# A nanobody against the UPF0102 protein A2Z11_01540

The target is the UPF0102 protein A2Z11_01540 from the Microgenomates group, and the binder is a nanobody of 118 residues.

Target sequence: MVDKQKTGKKGEDLAVLLLRKEGYKILDRNFHSRFGEIDIVAIDGDTLVFVEVKTRWSKEYGRPEESISPRKIRSITKVGQYYVAIREGLPQSERIDLVAIEIDENGKVARKELIKNISGW

Starting design: EVQLVESGGGLVQPGGSLTLSCAASGFTFAIYNFAWYRQAPGKKRELVAAIKRSGATKYMDSVKGRFTISRDNAKNSVYLQMNSLRAEDTAVYYCARVLIGLGILDSWGQGTLVTVSS

Computed backbone of the complex, before any changes:
């Protein structure tokens, strides 16, 4: 049985590597507030990016979500609003990205995908 | 206390113009996004225009080219310039504070009535 916490940590580490390869600058990981958590906070050029990471094993039913639930999006937005309230020098533009990671039964990355601007406007 | 107070509504003839204002207080204006919504009798409230803290704007298709949203961080105010008004623009117009990243509506005012009638 795969440890969900260990799987989540591996997925988040892989997401950081993917984001850095794509030119993102990582600002924070696992930023917490009373409104929830943001997995990764980063900068992509002149844009502040809040990144959600979804990870699963390929044996599990379903696929990694390529979207975020409305409830989770609301939580990320509230935490993000708090983030910009307590930080200075941040880009004025912002968005939400998704990193989807699928790990096969051998522990190898079967799929990794960066989906930019999943929140729309 | 968060407050958004709309003004500038009124009766205008088709083809006319109005400027709506939204005075904001009780929060740090510069770090929020804003939008104008409208609600006509018997219809759902709909997004008209939005402006991000970056200055980026978005408009519903039927108002593009006729309406302009703007913000003045020094005056803690949001504006909606409405030109070439049509009968279909008749509605109560609401100013709304919008969370970053998604356009999730957080707070809104009491509204100001715009009536376009010949």
């Amino acid at each position: 049985m795969v440890d969900k916490q260990k799987t989540g940590k591996k997925g988040e580490d892989l997401a950081v590597l993917l984001l850095r390869k794509e030119g993102y600058k990582i600002l924070d990981r696992n930023f917490h507030s009373r409104f929830g958590e943001i997995d990764i906070v980063a900068i992509d050029g002149d844009t502040l990016v809040f990144v959600e990471v979804k990870t699963r094993w390929s044996k599990e039913y379903g696929r990694p979500e390529e979207s975020i639930s409305p409830r989770k999006i609301r939580s990320i937005t509230k935490v993000g609003q708090y983030y910009v309230a307590i930080r200075e020098g941040l880009p004025q533009s912002e968005r939400i990205d998704l990193v989807a990671i699928e790990i096969d039964e051998n522990g190898k990355v079967a799929r990794k995908e960066l989906i930019k601007n999943i929140s729309g406007w | 206390e968060v407050q958004l107070v709309e003004s500038g509504g009124g009766l205008v003839q088709p083809g006319g113009s109005l400027t709506l204002s939204c005075a904001a207080s009780g929060f740090t204006f510069a770090i929020y996004n804003f939008a104008w919504y409208r609600q006509a009798p018997g219809k759902k409230r709909e997004l008209v225009a939005a402006i991000k803290r970056s200055g980026a704007t978005k408009y519903m298709d039927s108002v593009k080219g006729r309406f302009t949203i703007s913000r003045d961080n020094a005056k803690n105010s949001v504006y909606l310039q409405m030109n070439s008004l049509r009968a279909e623009d008749t509605a109560v117009y609401y100013c709304a504070r919008v969370l970053i990243g998604l356009g999730i509506l957080d707070s809104w005012g009491q509204g100001t009535l715009v009536t376009v009638s010949s």

The structures, and the effect of each change on binding, are computed rather than measured. Numbering runs sequentially along each chain, without an antibody scheme.

The starting design uses all three binding loops. In CDR1, I31 lies against the target's helical A85 and hydrogen-bonds through its backbone to target Q81, which Y32 also touches. In CDR2, R53 forms a salt bridge with target E94 and hydrogen bonds to the target loop at P91 and Q92. Its neighbour S54 rests on Q92, while A50, K52 and K58 gather around target W121. In CDR3, L99 meets target T77, K78 and Q81, I100 meets target F50, G80, Q81 and E94, and I104 leans on target R74.

Each mutant is made from, and compared with, the best design so far, called the working design.

Mutant 1. G101→F places an aromatic ring in CDR3, where the glycine only grazes target S119. For this variant, predicted affinity rises relative to the starting design. F101 lies against target F50, T77, E94, R95, I96 and S119, and binder I104 gains contact with target K78. The ring probably fills space between the target's helix and strands that glycine leaves empty. The change is carried forward.

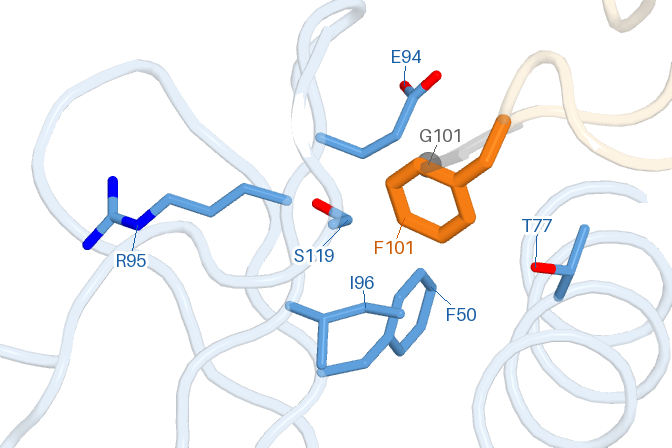
G101→F among target F50, T77, E94, R95, I96 and S119, with the old residue gray, the new one orange and the target's residues blue. Only one of the repeated predictions is pictured each time, with dashes for its possible hydrogen bonds; the text follows the consensus of the predictions, so the two can differ.

Mutant 2. R53→Q replaces the CDR2 arginine that pairs with target E94, rests on Q92 and hydrogen-bonds to the P91 backbone. The thing to know about this change is that it greatly weakens the predicted interaction. The nanobody can no longer be placed reliably on the target. Glutamine is shorter and uncharged, so loss of the salt bridge and of reach is a likely cause. R53 stays.

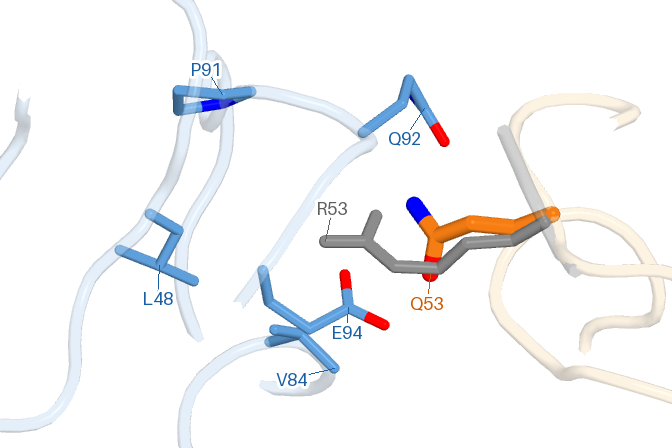
R53→Q, laid onto the earlier design's pose, near target V84, P91, Q92 and E94.

Mutant 3. S54→R/L102→F enlarges a CDR2 serine that touches target Q92 and a CDR3 leucine that, in the working design, touches target W121. Per the model, binding moves sharply downward. No dependable structure emerges to explain the loss, and this mutant cannot separate the two changes. The pair is set aside.

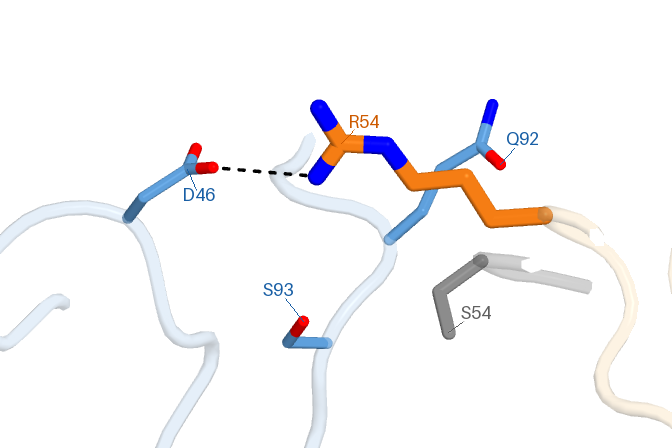
S54→R beside target D46, Q92 and S93.

Mutant 4. F101→K puts a flexible, charged chain in place of the ring that lies against target F50, T77, E94, R95, I96 and S119. In brief, predicted binding is far worse. K101 touches target I73 and S119 and hydrogen-bonds to the S119 backbone, while binder N33 meets target W121. However, binder I100 loses its hold on target Q81, and I104 leaves K78. The new contacts seem a poor substitute for a broad nonpolar ring, and F101 stays.

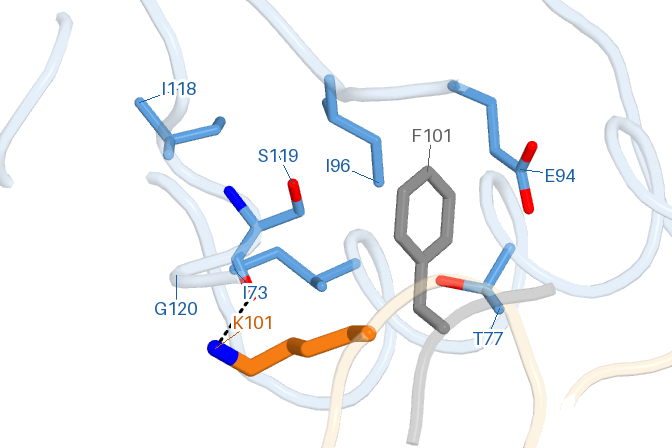
F101→K among target I73, T77, E94, I96 and S119.

Mutant 5. K52→V/S54→Q alters two CDR2 residues: the lysine lies along target W121 and hydrogen-bonds to its backbone, and the serine touches target Q92. Owing to these changes, the modelled complex weakens greatly. Its geometry becomes uncertain. Valine cannot supply the lysine's hydrogen bond, but the longer side chain at 54 may also contribute. Neither change is kept.

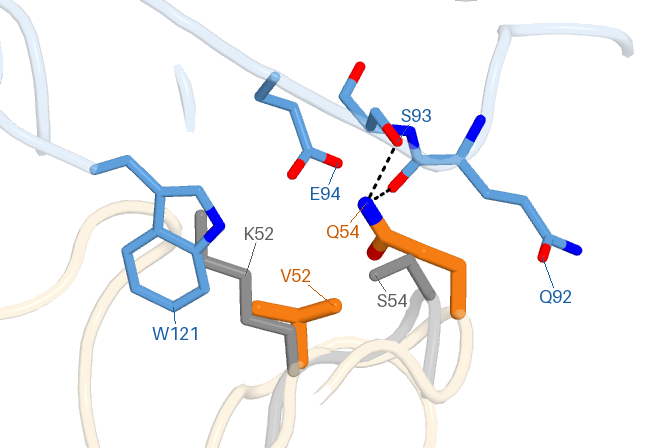
K52→V/S54→Q near target Q92, S93, E94 and W121.

Mutant 6. K52→Y changes that lysine alone, with its packing and hydrogen bond to target W121. Binding of this variant is predicted to be much weaker than that of the working design. Y52 still touches W121, but the hydrogen bond passes to binder K58, and binder L99 loses target K78. W121 ends the target chain shown, so a positive charge at 52 may suit its terminal carboxylate in a way that a ring cannot. K52 stays.

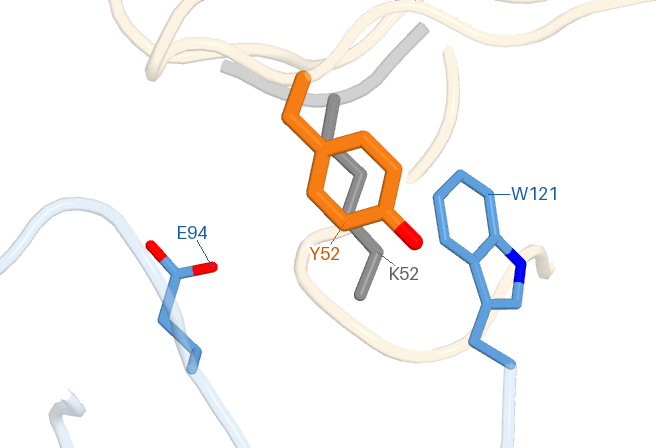
K52→Y beside target E94 and W121.

Mutant 7. I31→T/Y32→M alters CDR1, where the isoleucine touches target A85 and bonds through its backbone to Q81, and the tyrosine rests on Q81. For this variant, predicted affinity falls steeply. The backbone bond survives and M32 still meets Q81, but T31 leaves A85, and binder I104 leaves target K78. Poorer nonpolar cover of the helix is a plausible cause, though either change could be responsible. Both are dropped.

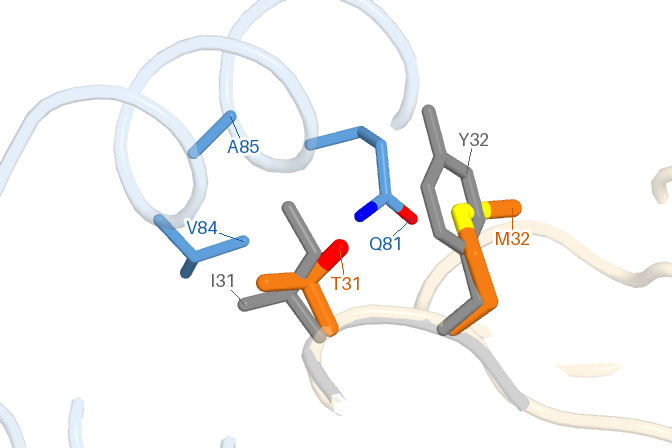
I31→T/Y32→M against target Q81, V84 and A85.

Mutant 8. I31→L exchanges the isoleucine at target Q81 and A85 for its isomer. The point to note is that the predicted interaction is left about the same. L31 keeps both the backbone bond to Q81 and the contact with A85, although binder L99 loses target K78. This part of the helix appears to accept either branching pattern. With nothing gained, the working design retains I31.

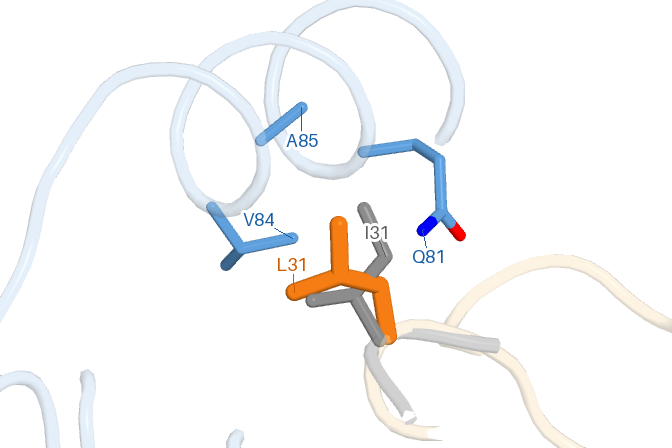
I31→L against target Q81, V84 and A85.

Mutant 9. I100→L/L102→F alters CDR3 on both sides of F101. I100 touches target F50, G80, Q81 and E94 and bonds through its backbone to Q81, while L102 touches target W121. Per the model, binding moves upward. L100 keeps the old contacts and adds target V84, F102 only brushes W121, and binder L99 and I104 both leave target K78. Leucine may fit the helix better, but neither change is tested alone. Both enter the working design, and the tolerance of F102 here casts suspicion on S54→R in mutant 3.

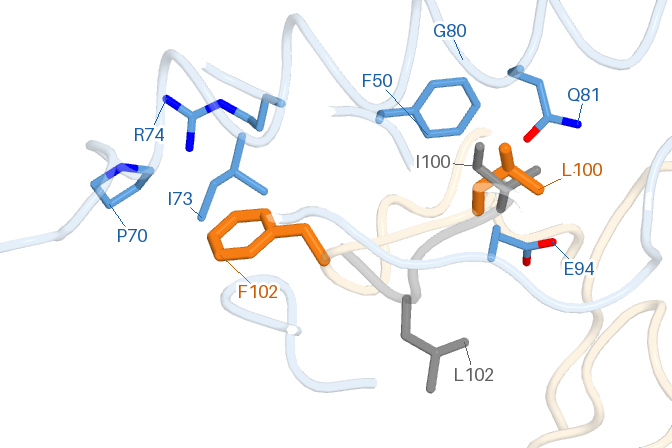
I100→L/L102→F among target F50, I73, R74, G80, Q81 and E94.

Mutant 10. F102→H puts a smaller, more polar ring in place of the phenylalanine that brushes target W121. In a word, the predicted effect is neutral. H102 makes equally scant contact with W121, which suggests that the position is too loosely engaged to distinguish the two rings. The working design keeps F102.

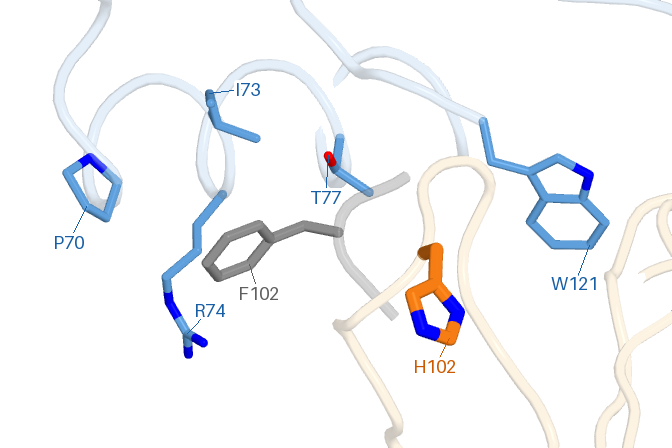
F102→H near target P70, I73, R74, T77 and W121.

Mutant 11. I31→Y/R53→Y replaces the isoleucine at target Q81 and A85, along with the arginine that now touches target V84 as well as P91, Q92 and E94. With these changes, the modelled complex weakens greatly. No trustworthy arrangement of the partners is found. Tyrosine cannot form the salt bridge at 53 and may be too bulky at 31, but the effects are not separable here. Neither change is kept.

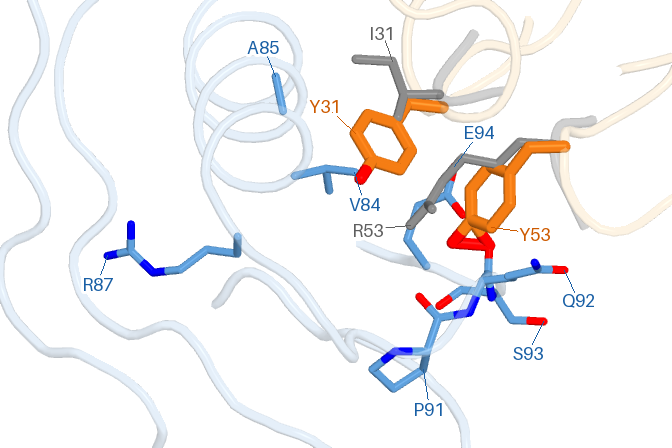
I31→Y/R53→Y near target V84, A85, P91, Q92 and E94.

Mutant 12. F101→G removes the ring that spans target F50, T77, E94, R95, I96 and S119, now with L100 and F102 beside it. This variant's computed binding is much weaker than that of the working design. The glycine merely skims target E94, and no other contacts shift. The loss therefore seems to come from the missing ring, perhaps with added looseness in the loop. F101 stays.

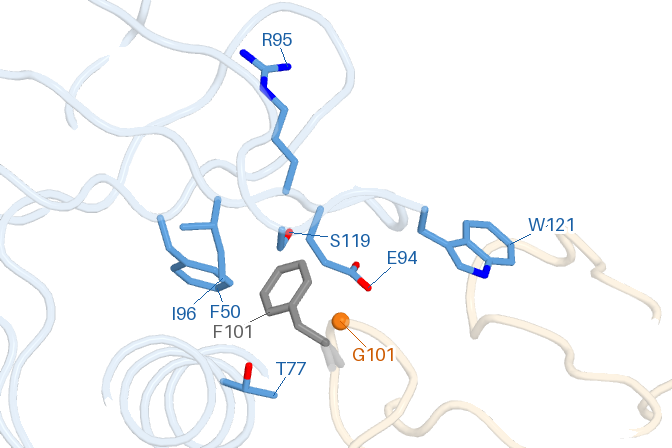
F101→G among target F50, T77, E94, R95, I96 and S119.

Mutant 13. G103→T adds a small, branched, polar side chain at a CDR3 position with no consistent target contact. For this variant, predicted affinity rises. T103 rests on target I73 and hydrogen-bonds to T77; binder I104 regains target K78, while L100 loses V84. With a methyl and a hydroxyl group, threonine appears well matched to adjacent nonpolar and polar residues on the helix, and it may also steady the loop. The change is carried forward.

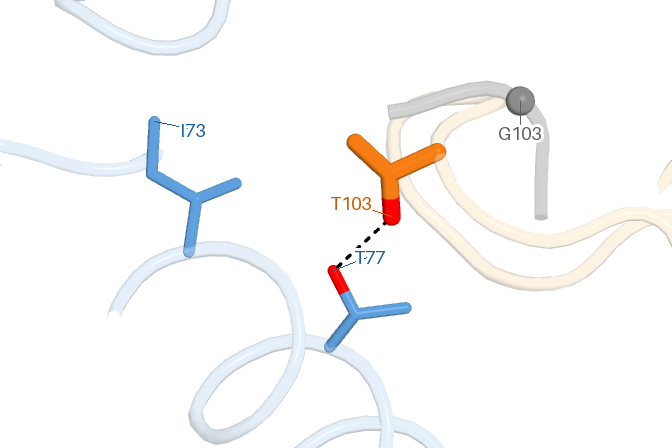
G103→T beside target I73 and T77.

Mutant 14. L100→S shortens the leucine that lies against target F50, G80, Q81 and E94 and bonds through its backbone to Q81. What matters about this change is that it severely weakens the predicted interaction. The nanobody has no well-defined placement. Isoleucine and leucine both serve here, so serine is probably too small and polar to cover the surface around F50 and G80. L100 stays.

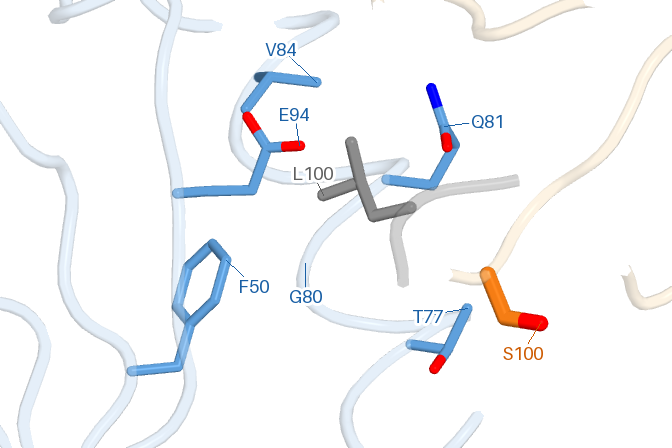
L100→S, laid onto the earlier design's pose, among target F50, G80, Q81, V84 and E94.

Mutant 15. R53→Y, now on its own, replaces the arginine that touches target V84 and Q92, bonds to the P91 backbone and pairs with E94. Per the model, binding moves far downward. Y53 makes only glancing contact with V84, P91 and E94. Binder K52 takes up a salt bridge with E94 and gives up its hydrogen bond to target W121. As with glutamine, a neutral side chain seems unable to do the arginine's work, and R53 stays.

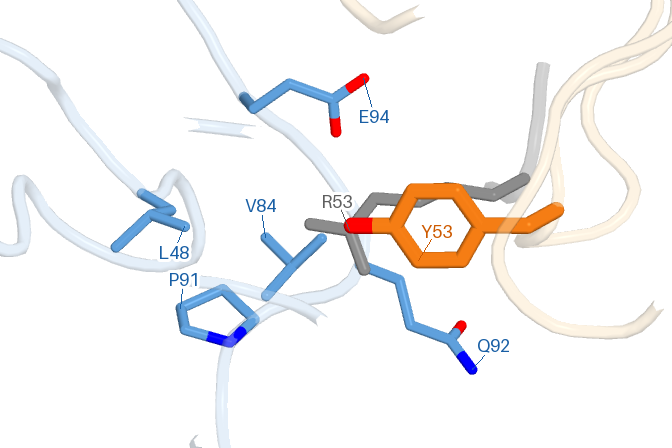
R53→Y near target L48, V84, P91, Q92 and E94.

Mutant 16. F101→G again takes the ring away from target F50, T77, E94, R95, I96 and S119, this time with T103 present. Put shortly, the prediction is far worse. G101 only grazes S119, and binder T103 loses target I73, although L99 regains K78. The threonine evidently does not compensate for the ring and may rely on it for position. The working design is unchanged.

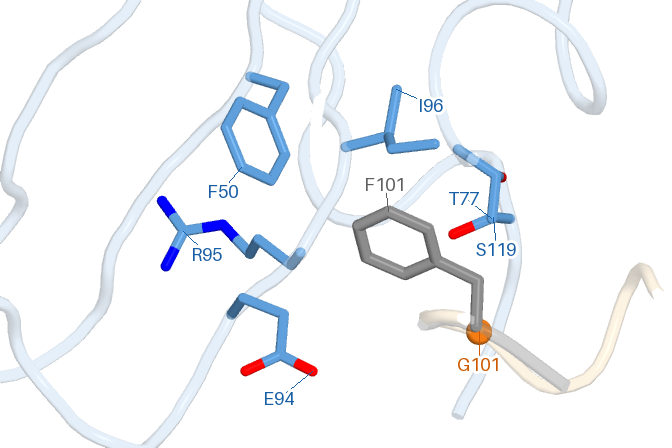
F101→G with target F50, T77, E94, R95, I96 and S119.

Mutant 17. I31→L/F101→G combines the isomer exchange at target Q81 and A85 with removal of the same ring from its site by target F50 and I96. Owing to this pair, the modelled complex weakens greatly. L31 preserves the isoleucine's contacts, whereas G101 hardly reaches S119. Mutant 16 shows that the glycine alone is enough for a large loss, so it is the likely cause. Neither change is kept.

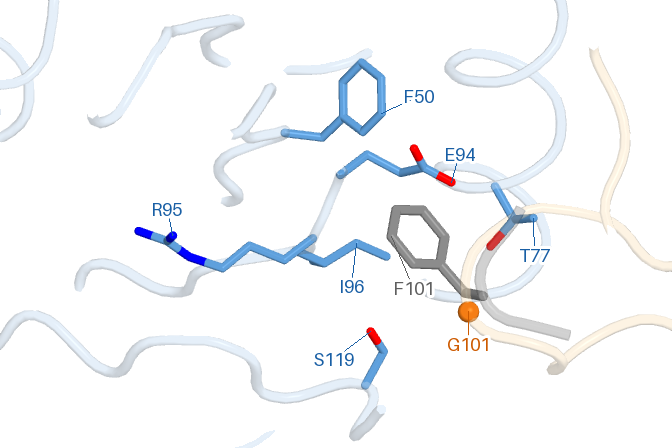
The F101→G change of this pair, among target F50, T77, E94, R95, I96 and S119.

Mutant 18. Y32→N/R53→T shortens the tyrosine on target Q81 and the arginine that engages target V84, P91, Q92 and E94. Binding of this variant is predicted to be much weaker than that of the working design. No reliable structure results. Loss of the arginine could suffice, judging by the other changes at 53, but the share of Y32→N is unknown. Both are dropped.

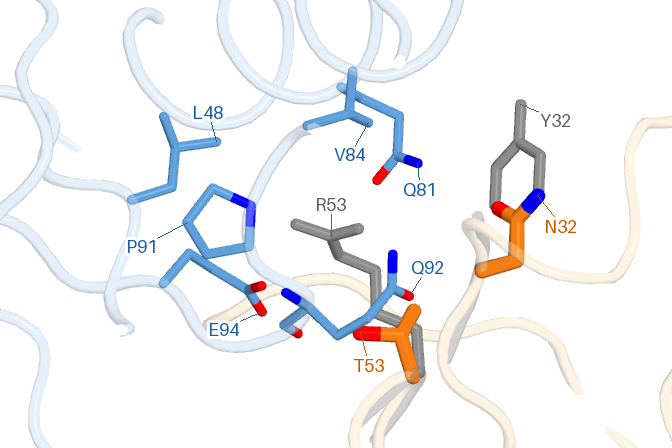
Y32→N/R53→T, laid onto the earlier design's pose, near target Q81, V84, P91, Q92 and E94.

The best design overall is mutant 13, which differs from the start by I100→L/G101→F/L102→F/G103→T. Its predicted binding is far better than that of the starting design, and its interface is modelled with confidence.

Final design: EVQLVESGGGLVQPGGSLTLSCAASGFTFAIYNFAWYRQAPGKKRELVAAIKRSGATKYMDSVKGRFTISRDNAKNSVYLQMNSLRAEDTAVYYCARVLLFFTILDSWGQGTLVTVSS

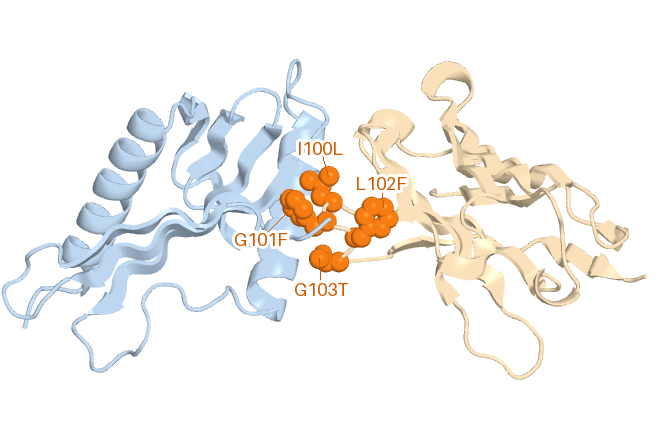
The whole final complex, with the target pale blue, the binder pale orange and the side chains that differ from the start as orange spheres.

Against this target, the predictions favor a CDR3 that lays nonpolar side chains where helix meets strands. That means phenylalanine at binder position 101, against target F50, T77 and I96, and leucine or isoleucine at 100, over target F50 and G80. Threonine at 103 adds packing and a hydrogen bond on the helix. Position 102 is more permissive, taking phenylalanine or histidine about equally.

In CDR2 the predictions favor long, positive side chains: arginine at 53 for target E94 and the P91 backbone, and lysine at 52 for target W121. In CDR1, isoleucine or leucine at 31 covers target A85 while its backbone bonds to Q81.

The changes to avoid, by the same predictions, are glycine or lysine at 101, serine at 100, and neutral replacements such as glutamine or tyrosine at 53 and tyrosine at 52. Binder Y32 and S54 are changed only in pairs, all of which fare much worse, so keeping them is prudent although their individual importance is unresolved.